A phenylalanine on a helix of SlyA, a transcriptional regulator from Aminobacterium, is the landmark of this site, which mixes nonpolar side chains with polar and charged ones. The binder is a nanobody, numbered sequentially rather than by an antibody scheme. Every structure and every effect on binding here is computed, not measured.

Target: MQCLLDRAFEPFGLGYGNYAFLLVLRRQDGQTQEDLSSELGFDKGTTARSLKKLEQLGYIQRKRSKIDGRANQVFLTHKGQNVLPFVEQILADLMTEILGDMTAKERQIACSLIYRMASNALSLKHSEGGKTSCLFNKE

Starting binder: QLQLVESGGGLVQAGGSLRLSCTASGSADGMGWFRQGPGKEREFVAYIFVSTGSTYYADSVKGRFTISRDNAKNTLYLQMNSLKSEDTAVYYCAALILRRLQFTFVWGKGTRVTVSS

Here is the predicted structure of the unmutated complex.
């Protein structure tokens, strides 16, 4: 999945999953590096490198909270906000290709089946008493 | 294989205008312009999505440059107005192709734009 998107975003410096940081910050700006690492499932080293690159390219800025001594908070810049419609349209174009010749009925069935699979996985997680792990995720 | 041919580059005085063209040998899912100034890395200029007609511009060219496309001719245009010396660069046409879940950028050979004061 990453390979499918990385080539589209590479000329913008948003390859290697870096675009995902912008999407998360659009939903909730001002997150810490640790919050972003946890939400995206990237290790601390990967997160640090990605944020450094995004800051160097001007998509984000980091501000240190002086009052409570928290780690740096990460914010979208105007450049970061301006590139998001492009990122979203690329994702929409990919989704259209993935859905291909599926009918609206088939798409509804697929969404229903995916929801059932997710619900079943949550039930297994609940009985195991742990954090949900992706079946194909390598952590 | 998709091929891109740029034209319309040249010498123009500051404050002037120039129109670049790029003809594609086939269809693409999006097309755009990048540029590389002397001693600089290639940078994004403008992009248009073929499916929606939506456009996206670098901040440095907003309000001065207009990207457009003639679907019938598979031709991309960049109208450059109010040109500045910092717009001096080789301008590259680029096409983004999405086929069988694979994105591929195809690049033209470029056309030179020189803005003199």
């Amino acid at each position: 999945m990453q390979c499918l998107l990385d080539r589209a975003f590479e000329p913008f410096g948003l390859g290697y999953g870096n675009y995902a940081f912008l999407l998360v910050l659009r939903r909730q700006d001002g997150q810490t590096q640790e919050d972003l690492s946890s939400e995206l499932g990237f290790d601390k080293g990967t997160t640090a490198r990605s944020l450094k690159k995004l800051e160097q390219l001007g998509y984000i800025q980091r501000k240190r909270s002086k009052i409570d001594g928290r780690a740096n908070q990460v914010f979208l810049t105007h450049k970061g906000q301006n590139v998001l419609p492009f990122v979203e349209q690329i994702l929409a174009d990919l989704m259209t290709e993935i859905l291909g010749d599926m009918t609206a009925k088939e798409r509804q069935i697929a969404c229903s089946l995916i929801y059932r699979m997710a619900s079943n996985a949550l039930s297994l997680k609940h009985s195991e008493g742990g954090k949900t792990s992706c079946l194909f995720n390598k952590e | 294989q998709l091929q891109l041919v740029e034209s319309g580059g040249g010498l123009v005085q500051a404050g002037g205008s120039l129109r670049l063209s790029c003809t594609a040998s086939g269809s693409a899912d999006g097309m755009g312009w990048f540029r590389q100034g002397p001693g600089k890395e290639r940078e994004f200029v403008a992009y248009i999505f073929v499916s929606t007609g939506s456009t996206y511009y670098a901040d440095s060219v907003k309000g001065r440059f207009t990207i457009s496309r003639d679907n019938a001719k598979n031709t991309l245009y960049l109208q450059m107005n109010s040109l500045k010396s910092e717009d001096t660069a080789v301008y590259y046409c680029a096409a983004l192709i999405l086929r069988r879940l694979q994105f591929t950028f195809v690049w033209g050979k470029g056309t030179r734009v020189t803005v003199s004061s």

Each variant changes the baseline, the best binder so far.

## Variant 1

Problem: Evaluate the effect of Phe49→Asp/Phe103→Glu on affinity.

Solution: Predicted affinity decreases. Binder Phe49 lies against target Phe86, Gln89 and Ile90, and binder Phe103 against target Leu5, Ala8, Ile90 and Leu94. The variant cannot be placed reliably. Burying carboxylates on these largely nonpolar surfaces is probably costly, though neither change is tested alone.

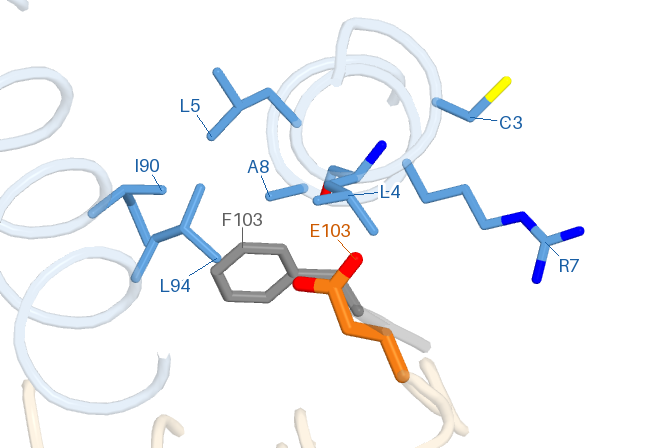
Phe103→Glu, overlaid on the earlier pose near target Leu5, Ala8 and Leu94, with the old side chain gray, the new orange and target residues blue. Each close-up shows one of several predicted models, with close polar atoms joined by dashes; the text counts only contacts that most of the models share.

## Variant 2

Problem: Is Tyr56→Ser better, worse or the same as the baseline?

Solution: Worse, by prediction. Binder Tyr56 rests on target Asn82, Val83 and Phe86. Serine is probably too short to cover that patch, although the variant's pose is too uncertain to show its contacts.

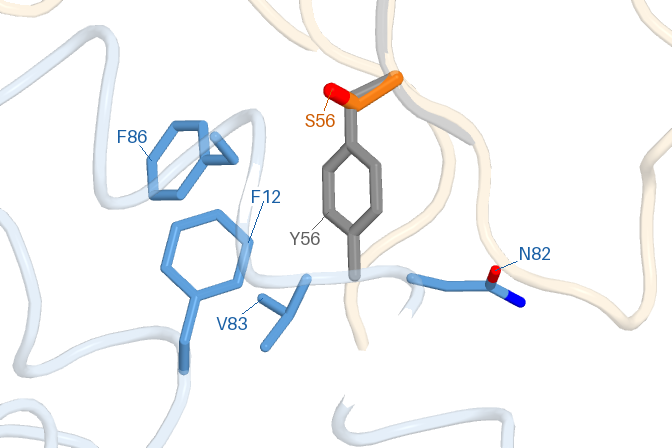
Tyr56→Ser, overlaid on the earlier pose near target Asn82, Val83 and Phe86.

## Variant 3

Problem: Quick check on Phe49→Ile: gain, loss or wash?

Solution: A predicted loss. Isoleucine replaces the ring beside target Phe86, Gln89 and Ile90, and no dependable pose emerges. Being nonpolar seems insufficient here: a branched side chain may fit less well than a flat one.

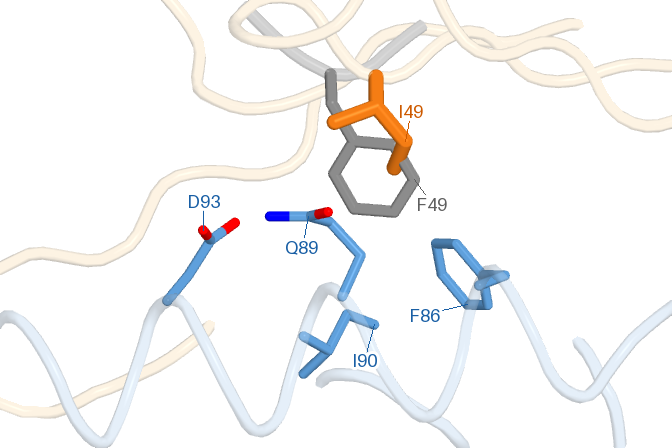
Phe49→Ile with target Phe86, Gln89 and Ile90.

## Variant 4

Problem: Does Phe103→Leu help or harm binding?

Solution: It harms predicted binding. Leucine plausibly fills less of the space that phenylalanine occupies among target Leu5, Ala8, Ile90 and Leu94, though its own placement is unresolved.

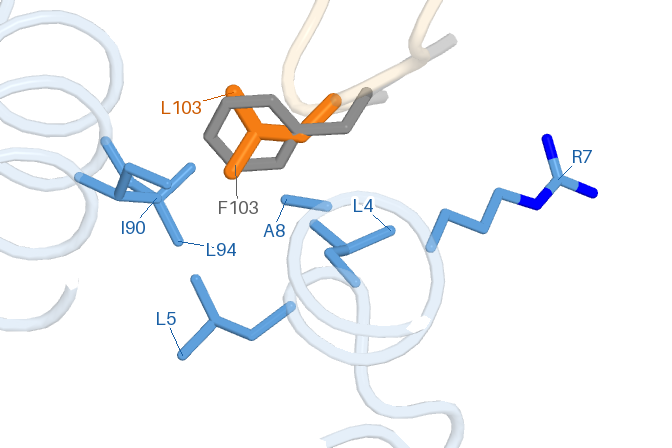
Phe103→Leu with target Leu5, Ala8, Ile90 and Leu94.

## Variant 5

Problem: What does Thr104→Asn do to affinity?

Solution: Predicted affinity increases, and this becomes the baseline. Binder Thr104 has no consistent partner, while asparagine grazes target Arg7. Elsewhere, binder Tyr47 reaches target Ile90 and binder Ser51 hydrogen-bonds to target Asp93. However, binder Leu101 leaves target Leu4, Glu97 and Ile98, and binder Asp29 approaches the like-charged target Glu97. These mixed shifts do not clearly explain the gain.

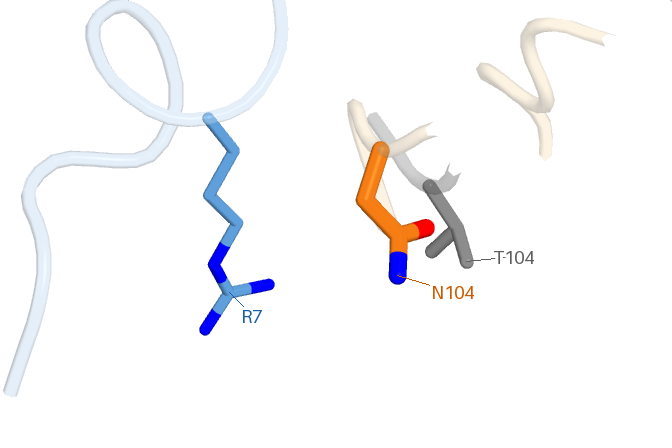
Thr104→Asn with target Arg7.

## Variant 6

Problem: Is Phe49→Trp better, worse or the same for binding?

Solution: Worse, as modelled. Phenylalanine's fit against target Phe86, Gln89 and Ile90 gives way to an uncertain pose. Since isoleucine also falls short, size and shape probably both matter, and the indole may be too bulky.

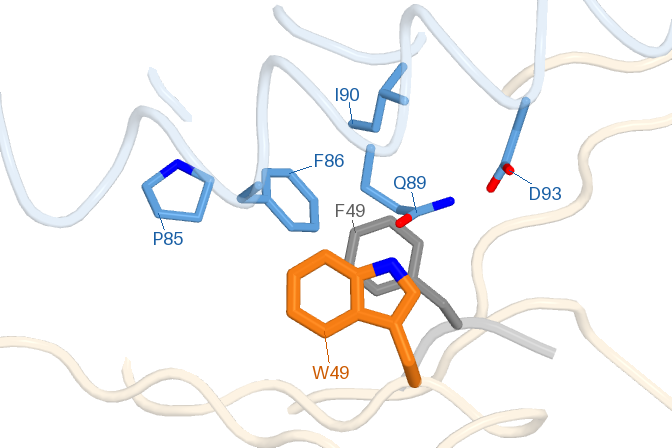
Phe49→Trp with target Phe86, Gln89 and Ile90.

## Variant 7

Problem: Is Phe103→Tyr a gain, a loss or a wash?

Solution: A predicted wash, so phenylalanine stays. In this baseline it meets target Leu4, Leu94 and Ile98, with a hydrogen bond between its backbone and that of target Ala8. Tyrosine sits among target Leu5, Ala8, Ile90 and Leu94, hydrogen-bonding to the backbone of the latter two. Other contacts come and go. The shared ring may be what counts, with the hydroxyl merely tolerated.

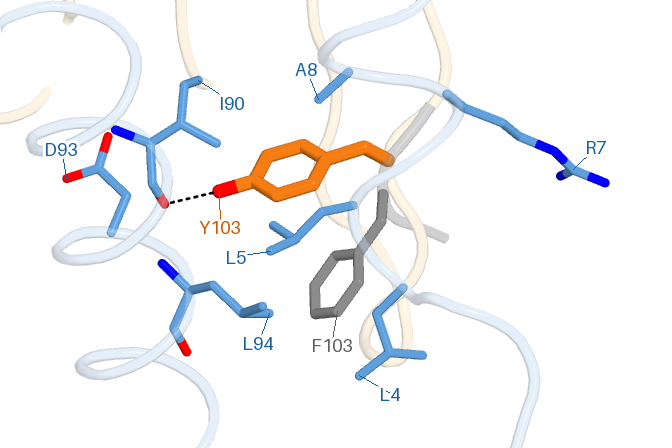
Phe103→Tyr with target Leu5, Ala8, Ile90 and Leu94.

## Variant 8

Problem: Say plainly whether Phe105→Trp helps or harms binding.

Solution: It helps predicted binding and is carried forward. Tryptophan keeps phenylalanine's contacts with target Pro11 and Phe12 and adds hydrogen bonding to the backbone of target Arg7 and Ala8. Binder Tyr56 and Asp59 also regain target Asn82. A broader ring carrying an NH donor plausibly suits this meeting of nonpolar surface and backbone carbonyls.

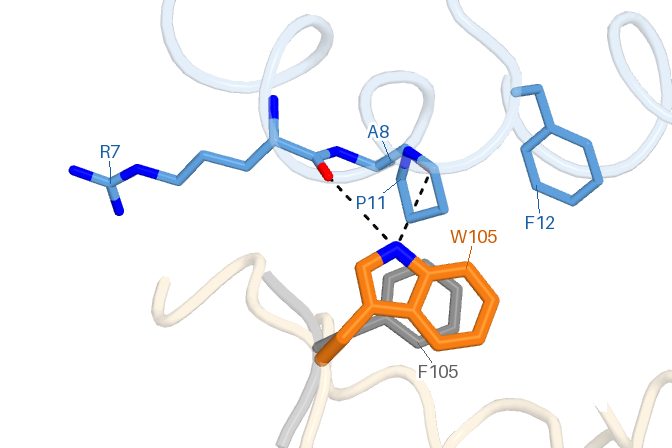
Phe105→Trp with target Arg7, Ala8, Pro11 and Phe12.

## Variant 9

Problem: Evaluate the effect of Tyr56→Asn on affinity.

Solution: Computed affinity decreases. Asparagine still touches target Phe86 and hydrogen-bonds to the backbone of target Asn82, but gives up tyrosine's packing against target Asn82 and Val83. The polar contact apparently cannot repay the lost surface.

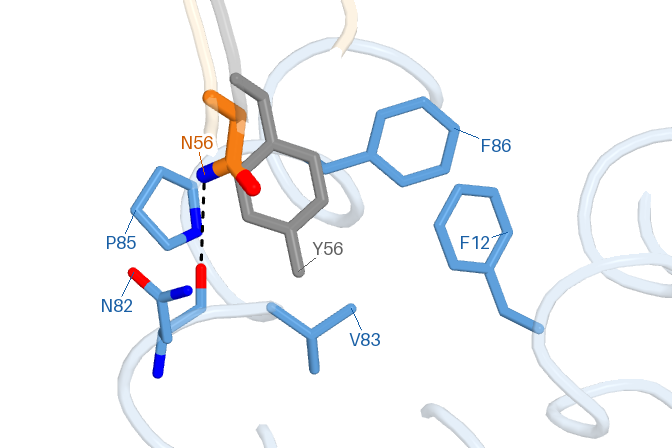
Tyr56→Asn with target Asn82, Val83 and Phe86.

## Variant 10

Problem: Is Tyr47→Asp/Arg99→Lys better, worse or the same as the baseline?

Solution: Far worse, by prediction. Binder Tyr47 leans on target Phe86 and Ile90, whereas aspartate only skims Phe86. Binder Arg99 brushes target Glu97, and lysine finds no lasting partner. The bond from binder Ser51 to target Asp93 also disappears. Trading a ring for a charge beside nonpolar residues is the likelier cause, but the changes are not separated.

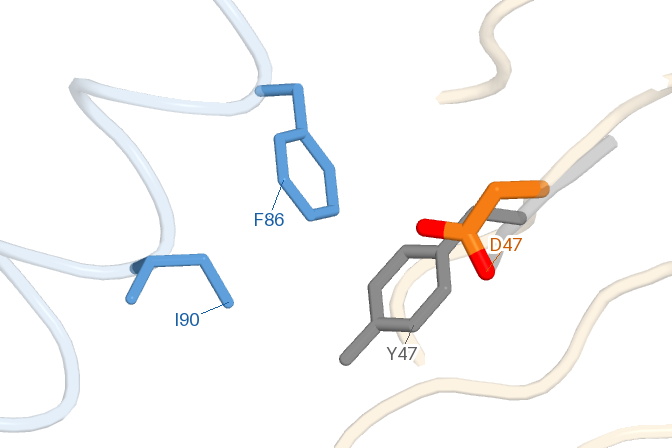
Tyr47→Asp with target Phe86 and Ile90.

## Variant 11

Problem: Quick check on Ser51→Asn: gain, loss or wash?

Solution: A computed wash, so serine stays. Binder Ser51 hydrogen-bonds to target Asp93, while asparagine makes no persistent contact. That bond seems to add little, perhaps because water can replace it.

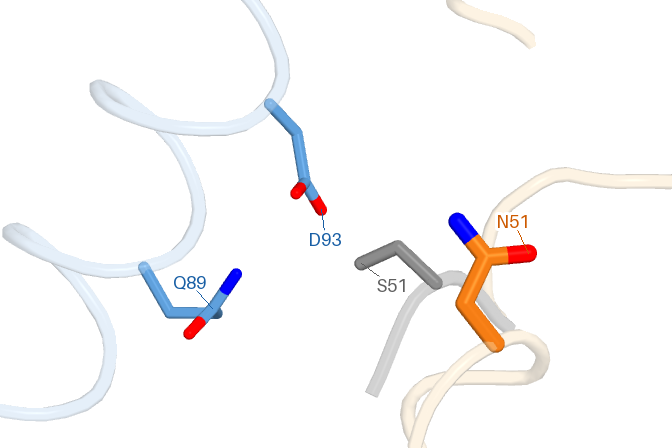
Ser51→Asn with target Gln89 and Asp93.

## Variant 12

Problem: Does Tyr56→Val/Arg100→Asn help or harm binding?

Solution: It is predicted to harm. Valine retains target Phe86 but loses tyrosine's reach to target Asn82 and Val83. At binder position 100, both side chains only brush target Glu97. Reduced coverage at binder position 56 would fit the earlier variants, although the second change may contribute.

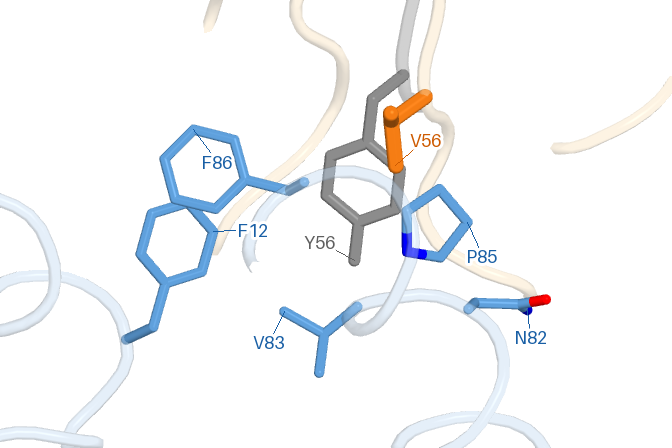
Tyr56→Val with target Asn82, Val83 and Phe86.

## Variant 13

Problem: How does Tyr47→Thr/Leu96→Tyr affect affinity?

Solution: Modelled affinity decreases. At binder position 47, threonine keeps target Phe86 but loses Ile90. At binder position 96, tyrosine exchanges leucine's contact with target Ala8 for target Ile90 and a hydrogen bond to target Asp93. Binder Tyr56 also slips off target Val83. Either the lost ring or the added bulk could be responsible.

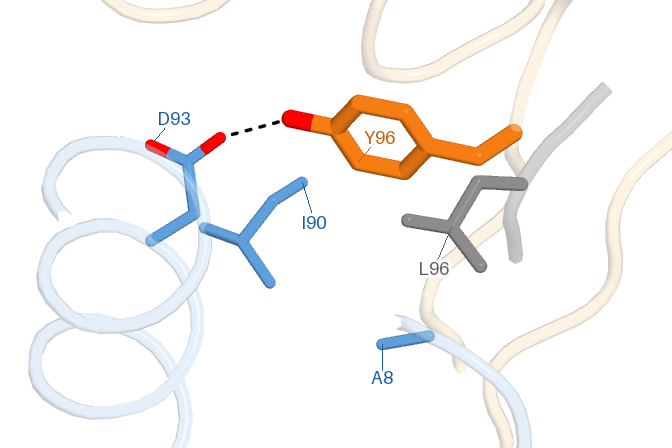
Leu96→Tyr with target Ala8, Ile90 and Asp93.

## Variant 14

Problem: Is Asp29→Ser/Arg100→Lys better, worse or the same for binding?

Solution: Better, as predicted, and both changes enter the baseline. Binder Asp29 sits near the negative charge of target Glu97, which binder Arg100 lightly touches. Neither replacement holds a steady contact, and binder Phe103 gains target Ile90 while losing Leu4. Relief of charge repulsion is a reasonable inference, but neither change can be credited alone.

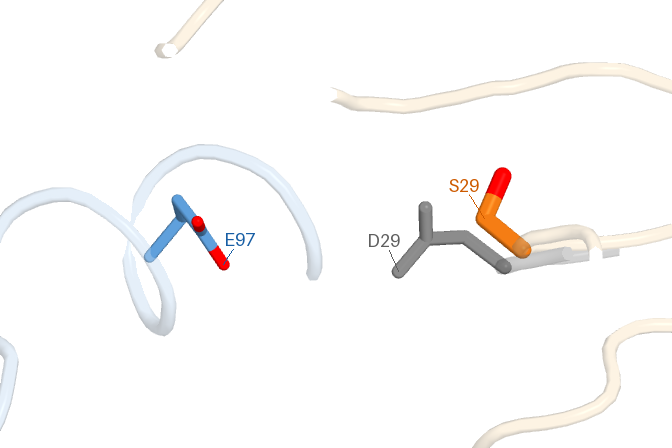
Asp29→Ser with target Glu97.

## Variant 15

Problem: Is Tyr56→Gln a gain, a loss or a wash?

Solution: A predicted loss. Glutamine lies against target Pro85 and Phe86, whereas tyrosine spans target Asn82, Val83 and Phe86. A long, flexible side chain appears to be no substitute for the ring's broad face.

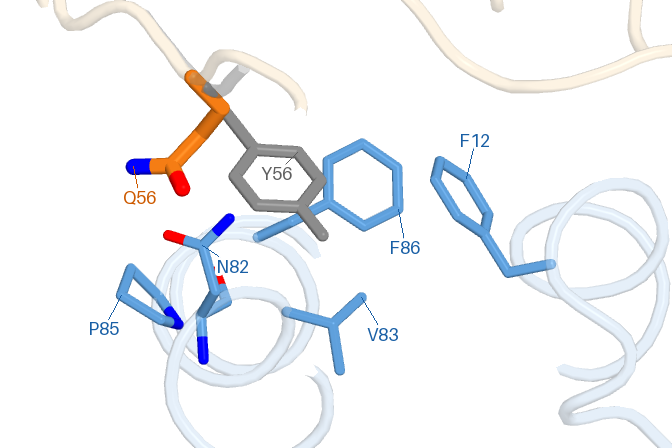
Tyr56→Gln with target Asn82, Val83, Pro85 and Phe86.

## The resulting design

The best design carries Asp29→Ser/Arg100→Lys/Thr104→Asn/Phe105→Trp. Its predicted binding is far better than that of the start, and its interface is modelled with moderate confidence.

Final binder: QLQLVESGGGLVQAGGSLRLSCTASGSASGMGWFRQGPGKEREFVAYIFVSTGSTYYADSVKGRFTISRDNAKNTLYLQMNSLKSEDTAVYYCAALILRKLQFNWVWGKGTRVTVSS

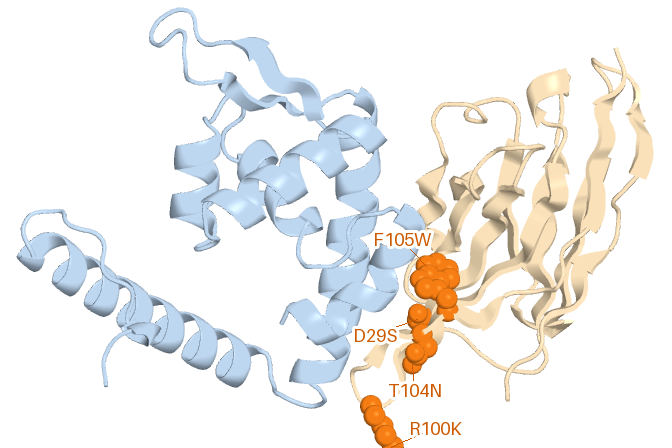
The final complex, with the target pale blue, the binder pale orange and side chains that differ from the start as orange spheres.

## What this target wants

The predictions favor aromatic side chains against the target's helices. Around target Phe86, they prefer phenylalanine at binder position 49 and tyrosine at 56. Binder Tyr47 probably belongs with them, though it is changed only in pairs. Binder position 103 calls for phenylalanine or tyrosine among target Leu5, Ala8, Ile90 and Leu94. At binder position 105, tryptophan is favored, covering target Pro11 while hydrogen-bonding to nearby backbone.

Among polar positions, the predictions favor binder Asn104, which hydrogen-bonds to target Arg7 in the final model, and the binder pair Ser29 and Lys100. Binder position 51 accepts serine or asparagine.

They argue against replacing the interface rings with smaller or acidic side chains, against enlarging binder Phe49 to tryptophan and, more tentatively, against leaving a negative charge near target Glu97. An added hydrogen bond alone does not ensure better predicted binding, especially where it comes at the cost of packing.